# Tuning a minibinder against a response regulator receiver

The target is a response regulator receiver protein from Solidesulfovibrio magneticus.

Target sequence: MGDRFYKILLVDDSEANRALVEMYLEDHPYSVACTSNGYGALKCFESDLYDCILMDVEMPGMNGFEVVEKMRAIESQNGAGETPVIFLTAHDRCQYIDKIGKVSSSILLTKPIRRIDLLKNVHEMIVNH

Starting minibinder, 77 residues: QSIYEAFQQFILEAIEAILSGDTENVEDFIQSLQDEVEELVEEALESGDEEELDEIVEDLEDQLRLLERYARRKSSQ

Backbone model:
């Protein structure tokens, strides 16, 4: 058996951003499930297993850090390991330094995200898990 | 980094146009995107950032190829 498909949860409130990320991941062994908000993300996360989560930070209602905090609580409740998370933000990293240090098994990338950087980081988060 | 910022803004605008159905001729649309990439590369050459251009150009051409495939798929639906 050659390559296996890894399942990615993509959470971003912009249809164009979701299309861009799906485009970047095309031709690689990734299956992408998408949702547009934090509540949808939690519903997806409770219903399926993911190898990595791509999480937009700036979403109305529940922001990406709040979503992952709730995901970590679900994982702890179920005795599961922590799913790797890549946060995607339009703002400078320095605005989130205190929050980034408190979310384990995660990294943050600043938009615009280069295709090669996204591919590298998704791969590394999955294989180092 | 400023080149990638301009390019990503451009790609997102192209995706939005494709999603809304504002592109009537895919071939002309793709040609205009390629022309914009050529302009971005020329601006980089004028600024003297030539050492990274080969990697930048290759990545941008790959992204244009992916975008062309996306646009053609959407126009056939």
């Amino acid at each position: 058996m050659g390559d296996r498909f890894y399942k990615i949860l993509l959470v971003d409130d912009s249809e164009a951003n979701r299309a861009l990320v799906e485009m970047y991941l095309e031709d690689h062994p990734y299956s992408v499930a998408c949702t547009s908000n934090g509540y949808g993300a939690l519903k997806c996360f409770e219903s399926d297993l993911y190898d990595c989560i791509l999480m937009d930070v700036e979403m109305p209602g529940m922001n990406g850090f709040e979503v992952v905090e709730k995901m970590r609580a679900i994982e702890s409740q179920n005795g599961a390991g922590e799913t790797p998370v890549i946060f995607l933000t339009a703002h400078d990293r320095c605005q989130y330094i205190d929050k980034i240090g408190k979310v384990s098994s995660s990294i943050l990338l600043t938009k615009p995200i280069r295709r090669i950087d996204l591919l590298k980081n998704v791969h590394e988060m999955i294989v180092n898990h | 980094q400023s080149i990638y910022e301009a390019f990503q803004q451009f790609i997102l605008e192209a995706i939005e146009a494709i999603l809304s159905g504002d592109t009537e001729n895919v071939e002309d649309f793709i040609q205009s995107l390629q022309d914009e990439v050529e302009e971005l590369v020329e601006e980089a050459l004028e600024s003297g950032d030539e050492e990274e251009l080969d990697e930048i150009v290759e990545d941008l051409e790959d992204q244009l190829r992916l975008l062309e495939r996306y646009a053609r798929r959407k126009s056939s639906q």

The binder engages through helices 1 and 3. Helix 1 lies against target Ala16, Leu20 and Pro112, while helix 3 covers target Met23 and Tyr24 and forms salt bridges to target Glu26, Asp27 and Arg115.

All structures and outcomes here come from computational prediction, not experiment. Each variant mutates the template, meaning the best binder so far, and is compared with it.

## Gln1Trp/Ile11Tyr/Ile15Val/Tyr70Glu

Q: Gln1 is off the interface, Ile11 grazes target Leu20, Ile15 packs against target Ala16, Leu20 and Met23, and Tyr70 rests on target Met23. What does replacing them do?

A: Predicted affinity decreases sharply. Tyr11 reaches target Leu20 and Tyr24, but Val15 keeps only Ala16. Glu70 puts a charge against the target's nonpolar Met23, which may be costly.

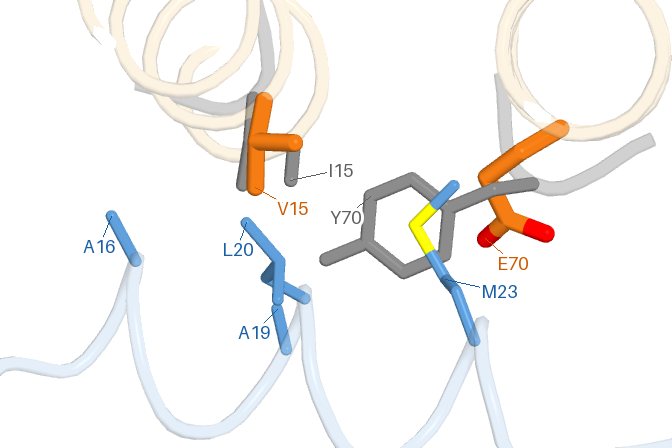
Ile15Val and Tyr70Glu near target Ala16, Ala19, Leu20 and Met23, with old side chains gray, new ones orange and target residues blue. Here and below, any dashes link polar atoms that lie close in one sampled model; the description keeps to bonds found in a majority of the models.

## Arg69Tyr/Tyr70Leu

Q: Arg69 pairs with target Glu26 and Asp27, and Tyr70 covers target Met23. Can tyrosine and leucine stand in?

A: The variant badly underperforms in silico. No reliable pose emerges, plausibly because tyrosine cannot replace arginine's salt bridges.

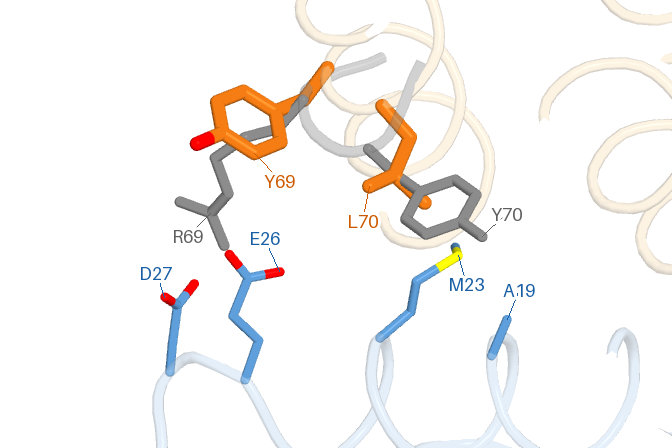
Arg69Tyr and Tyr70Leu with target Met23, Glu26 and Asp27.

## Glu5Arg/Asp62Glu

Q: Glu5 leans on target Pro112, and Asp62 forms a salt bridge with target Arg115. How do a charge reversal and a longer acid fare?

A: They are predicted to improve binding, and this variant becomes the template. Arg5 still touches target Pro112. Glu62 packs against target Arg115, close to the like-charged Asp27. Binder Arg65 gains a salt bridge to that aspartate, which may explain the benefit.

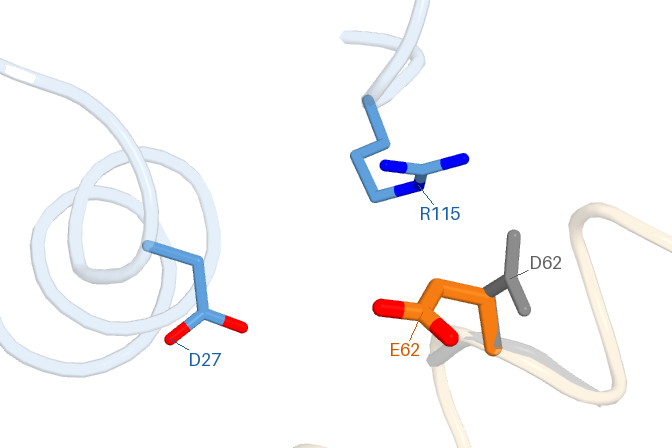
Asp62Glu with target Asp27 and Arg115.

## Arg5Glu/Ile15Gly/Leu66Tyr/Arg69Lys

Q: Arg5 touches target Pro112, Ile15 and Leu66 share target Met23, and Arg69 pairs with target Glu26 and Asp27. What if all four change?

A: Predicted binding is much weaker. The binder docks differently, with Lys69 on target Met23 instead of the acids. Gly15 offers almost no packing and may also loosen its helix.

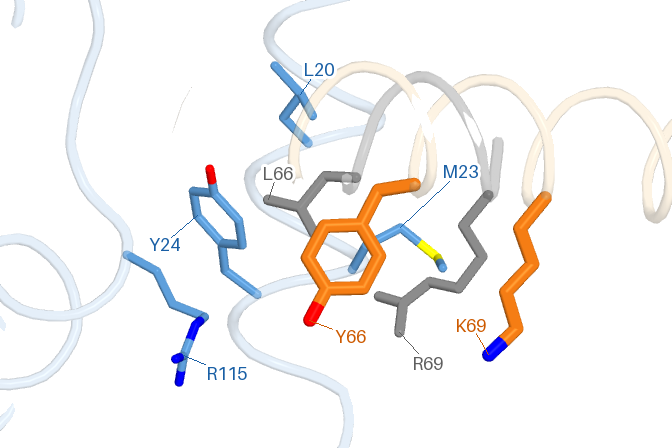
Leu66Tyr and Arg69Lys near target Met23, Tyr24 and Arg115, with the old binder overlaid on the new pose.

## Gln8Asp/Ile15Val/Ala71Lys

Q: Gln8 touches target Pro112 and hydrogen-bonds to target Tyr24 and the Ile113 backbone. Ile15 spans target Ala16, Leu20 and Met23, while Ala71 makes no lasting contact. What follows from this trio?

A: Predicted affinity increases, so all three mutations carry forward. Asp8 gives up the hydrogen bonds but packs against target Pro112 and Arg114, whose positive charge may suit it. Binder Leu12 gains target Asn17. Val15 again keeps only target Ala16, so it probably does not explain the first variant's setback alone.

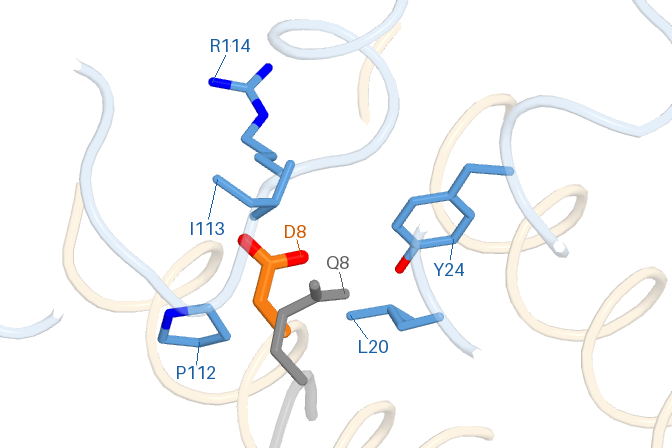
Gln8Asp with target Tyr24, Pro112, Ile113 and Arg114.

## Gln9Met/Arg69Tyr/Tyr70Ile

Q: Gln9 brushes target Pro112, Arg69 holds target Glu26 and Asp27, and Tyr70 covers target Ala19 and Met23. Do less polar replacements fit?

A: They are predicted to destabilize the complex severely. Again the binder finds no dependable placement. Both variants containing Tyr69 also replace Tyr70, so either loss could be responsible.

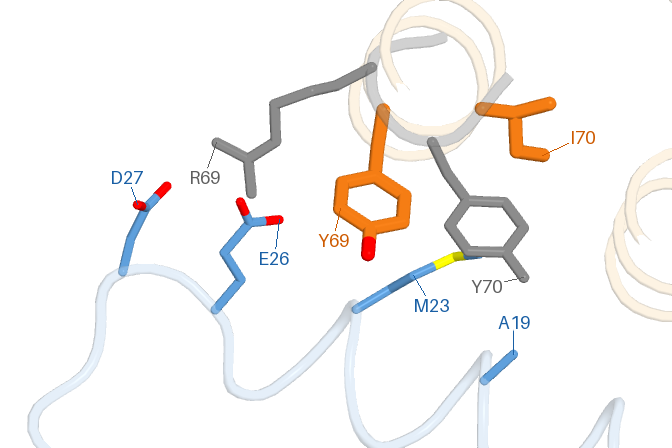
Arg69Tyr and Tyr70Ile with target Ala19, Met23, Glu26 and Asp27.

## Glu16Tyr/Leu66Phe

Q: Glu16 sits on target Ala16, and Leu66 on target Met23 and Tyr24. What do aromatic rings bring?

A: Predicted affinity falls steeply. Tyr16 keeps its partner, but Phe66 trades target Tyr24 for Arg115. The salt bridges from binder Arg65 to target Asp27 and from binder Arg69 to target Glu26 vanish, suggesting that the ring displaces helix 3.

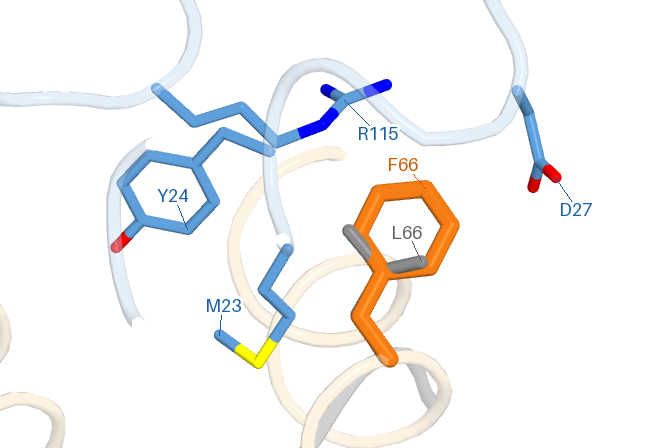
Leu66Phe with target Met23, Tyr24, Asp27 and Arg115.

## Ile3Leu/Gln9Met/Glu36Val/Asp59Asn

Q: Ile3 and Glu36 are off the interface, Gln9 skims target Pro112, and Asp59 pairs with target Arg115 and touches Ile116. How does this combination compare?

A: It outperforms the template in silico and replaces it. Met9 packs against target Pro112, and Asn59 holds target Arg115 by a hydrogen bond instead of a salt bridge. Nonpolar contact with the proline may help, though no mutation is tested alone.

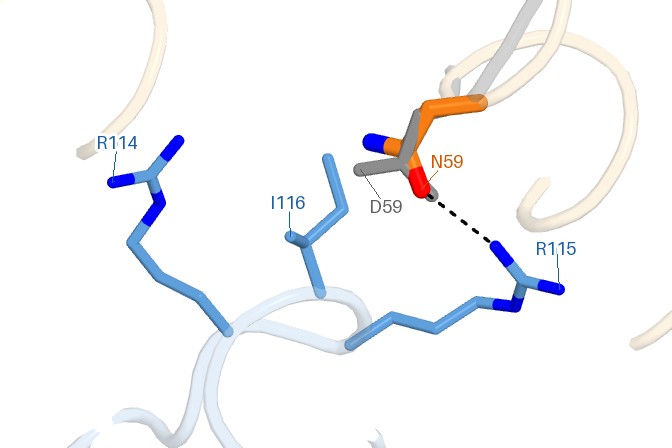
Asp59Asn with target Arg114, Arg115 and Ile116.

## Ile11Val/Glu16Ser/Leu66Ala/Leu67Phe

Q: Ile11 and Leu67 graze target Met23, Glu16 meets target Ala16, and Leu66 covers target Met23 and Tyr24. What if three shrink while Leu67 grows?

A: Predicted binding is weaker. Val11 and Phe67 pack against target Leu20 and Met23 respectively, but Ser16 and Ala66 hardly reach the target, and binder Arg65 loses target Asp27. The added packing apparently cannot compensate.

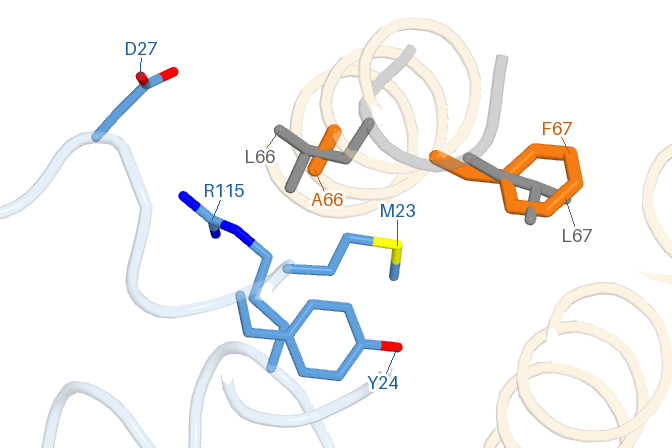
Leu66Ala and Leu67Phe with target Met23, Tyr24 and Arg115.

## Leu12Gln/Leu67Val

Q: Leu12 packs against target Ala16 and Asn17, while Leu67 only skims target Met23. How do glutamine and valine do?

A: The pair is predicted to impair binding. Val67 touches target Met23, and Gln12 hydrogen-bonds to target Asn17 but leaves Ala16. Binder Met9 loses target Pro112, and binder Gln63 shifts its hydrogen bond from target Tyr24 to the Arg115 backbone. Nonpolar packing seems more valuable at position 12.

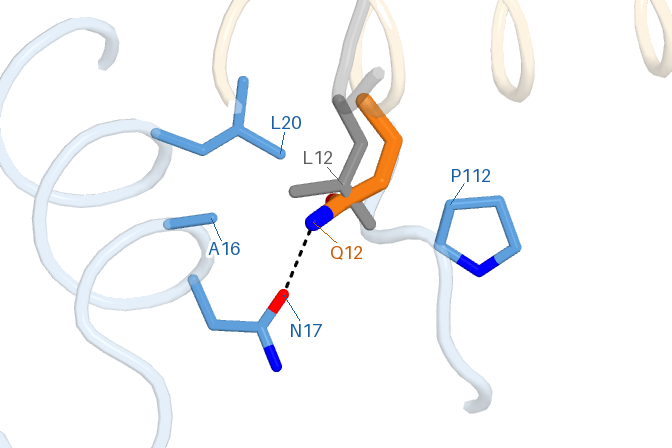
Leu12Gln with target Ala16, Asn17 and Leu20.

## Arg5Asn/Asp8Ala/Leu19Arg

Q: Arg5 brushes target Lys111 and Pro112, Asp8 meets target Pro112 and Arg114, and Leu19 rests on target Glu15 and Ala16. What does rearranging these charges do?

A: Predicted affinity drops substantially. Arg19 gains a salt bridge to target Glu15, but Ala8 brings no charge to target Arg114. Binder Leu66 and Tyr70 lose target Tyr24 and Met23 respectively, hinting at a wider shift.

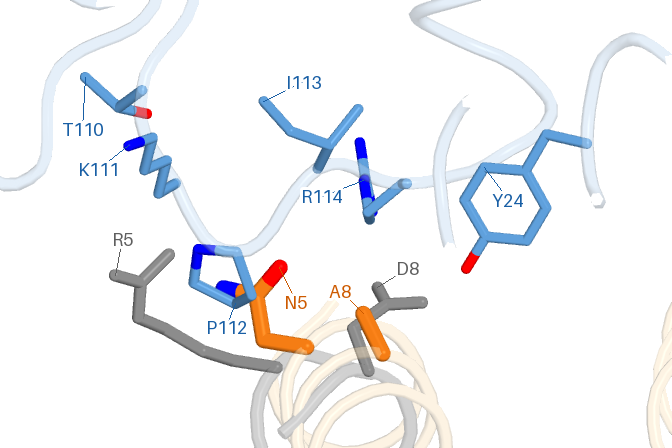
Asp8Ala and Arg5Asn with target Lys111, Pro112 and Arg114.

## Glu62Trp/Gln63Tyr/Leu67Glu/Tyr70Trp

Q: Glu62 and Gln63 touch target Arg115, Gln63 also hydrogen-bonds to target Tyr24, and Leu67 and Tyr70 border target Met23. How does helix 3 take larger rings and an acid?

A: The variant underperforms in silico by a wide margin. Its pose is too uncertain to interpret, though crowding and a charge near target Met23 are possible causes.

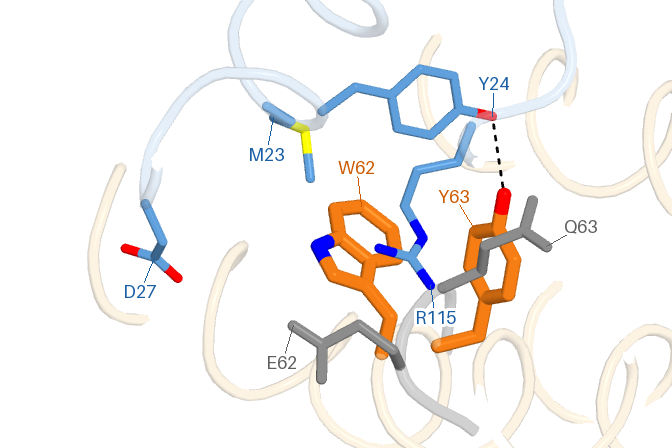
Glu62Trp and Gln63Tyr with target Tyr24, Asp27 and Arg115.

## Arg5Leu/Glu16Asp/Asn59Gln/Leu66Phe

Q: Arg5 grazes target Pro112, Glu16 touches target Ala16, Asn59 hydrogen-bonds to target Arg115, and Leu66 covers target Met23 and Tyr24. What do these substitutions yield?

A: They are predicted to impair binding greatly. Gln59 loses the hydrogen bond, and Phe66 abandons both of leucine's partners for target Arg115. As with the earlier Phe66, binder Arg65 loses target Asp27, reinforcing the suspicion that this ring fits poorly.

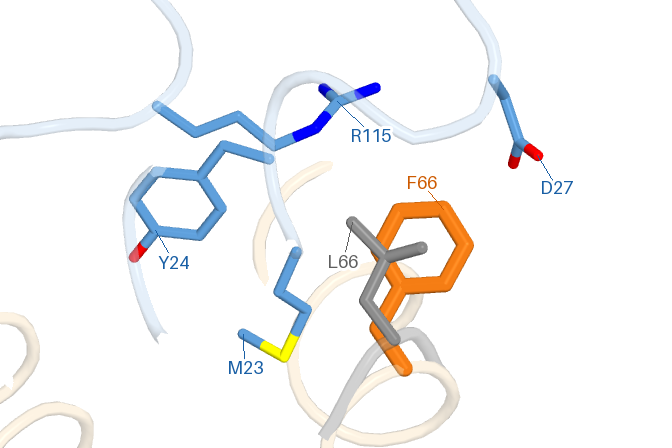
Leu66Phe with target Met23, Tyr24 and Arg115.

## Met9Leu/Leu19Lys

Q: Met9 lies on target Pro112, and Leu19 on target Glu15 and Ala16. How do leucine and lysine compare?

A: Predicted affinity decreases. Leu9 keeps the proline contact, while Lys19 forms a salt bridge to target Glu15 and leaves Ala16. As with Arg19, that ion pair may be worth little, perhaps because water competes for it.

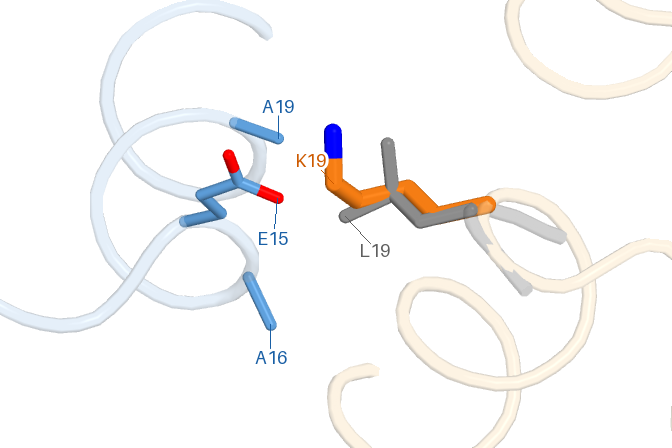
Leu19Lys with target Glu15, Ala16 and Ala19.

## Leu12Ala/Asn59Ser

Q: Leu12 contacts target Ala16 and Asn17, and Asn59 hydrogen-bonds to target Arg115. What does shortening both do?

A: It is predicted to destabilize the complex. Ala12 only brushes target Leu20 and Pro112, and Ser59 makes no lasting contact. Binder Gln63 and Leu66 also lose their packing against target Tyr24. Both replacements seem too short.

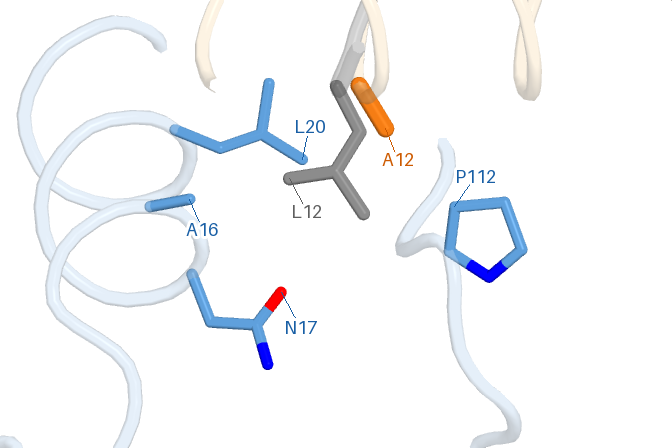
Leu12Ala with target Ala16, Asn17, Leu20 and Pro112.

## Arg5Gln/Leu19Trp/Leu66Tyr/Arg69Lys

Q: Arg5 skims target Pro112, Leu19 meets target Glu15 and Ala16, Leu66 covers target Met23 and Tyr24, and Arg69 pairs with target Glu26 and Asp27. What happens when they change together?

A: Predicted binding is far weaker. No trustworthy pose results. The earlier variant with Tyr66 and Lys69 also lost the original pose, which casts suspicion on that pair.

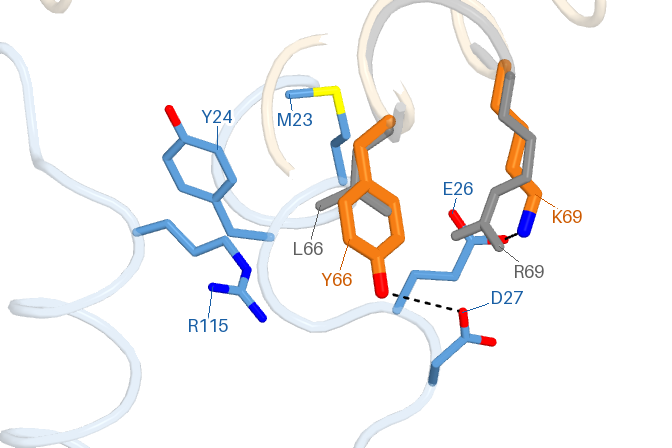
Leu66Tyr and Arg69Lys with target Met23, Tyr24, Glu26 and Asp27.

## The resulting design

The best design carries Ile3Leu/Glu5Arg/Gln8Asp/Gln9Met/Ile15Val/Glu36Val/Asp59Asn/Asp62Glu/Ala71Lys. Its predicted binding is much stronger than the starting design's, and its interface is modelled with confidence.

Final sequence: QSLYRAFDMFILEAVEAILSGDTENVEDFIQSLQDVVEELVEEALESGDEEELDEIVENLEEQLRLLERYKRRKSSQ

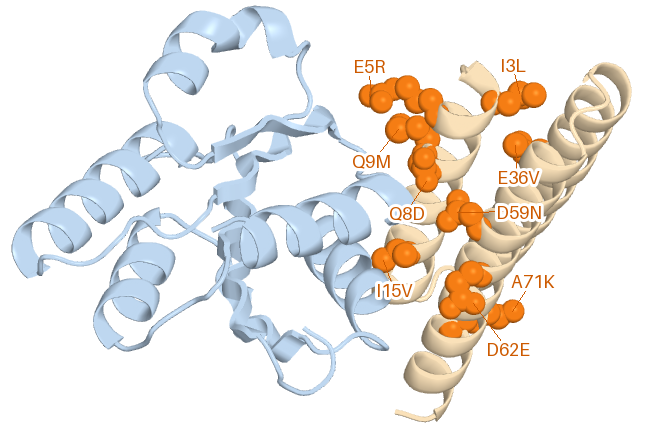
The final complex, with the target pale blue, the binder pale orange and side chains that differ from the start as orange spheres.

## What this target wants

Because mutations came in groups, the preferences at single positions are inferences.

On binder helix 1, the predictions favor nonpolar Leu12, Val15 and Leu19 around target Ala16, with Met9 on target Pro112 and acidic Asp8 beside target Arg114.

On helix 3, they favor Leu66 and Tyr70 over target Met23, Gln63 hydrogen-bonded to target Tyr24, and Asn59 and Glu62 against target Arg115. Arginines at binder positions 65, 69 and 73 complement the target's acidic Glu26 and Asp27.

The predictions discourage aromatic rings or alanine at binder position 66, a small or polar residue at 12, a positive charge at 19, and replacing Arg69 or Tyr70. Overall, they favor preserving the nonpolar packing and its bordering arginines over adding bulk.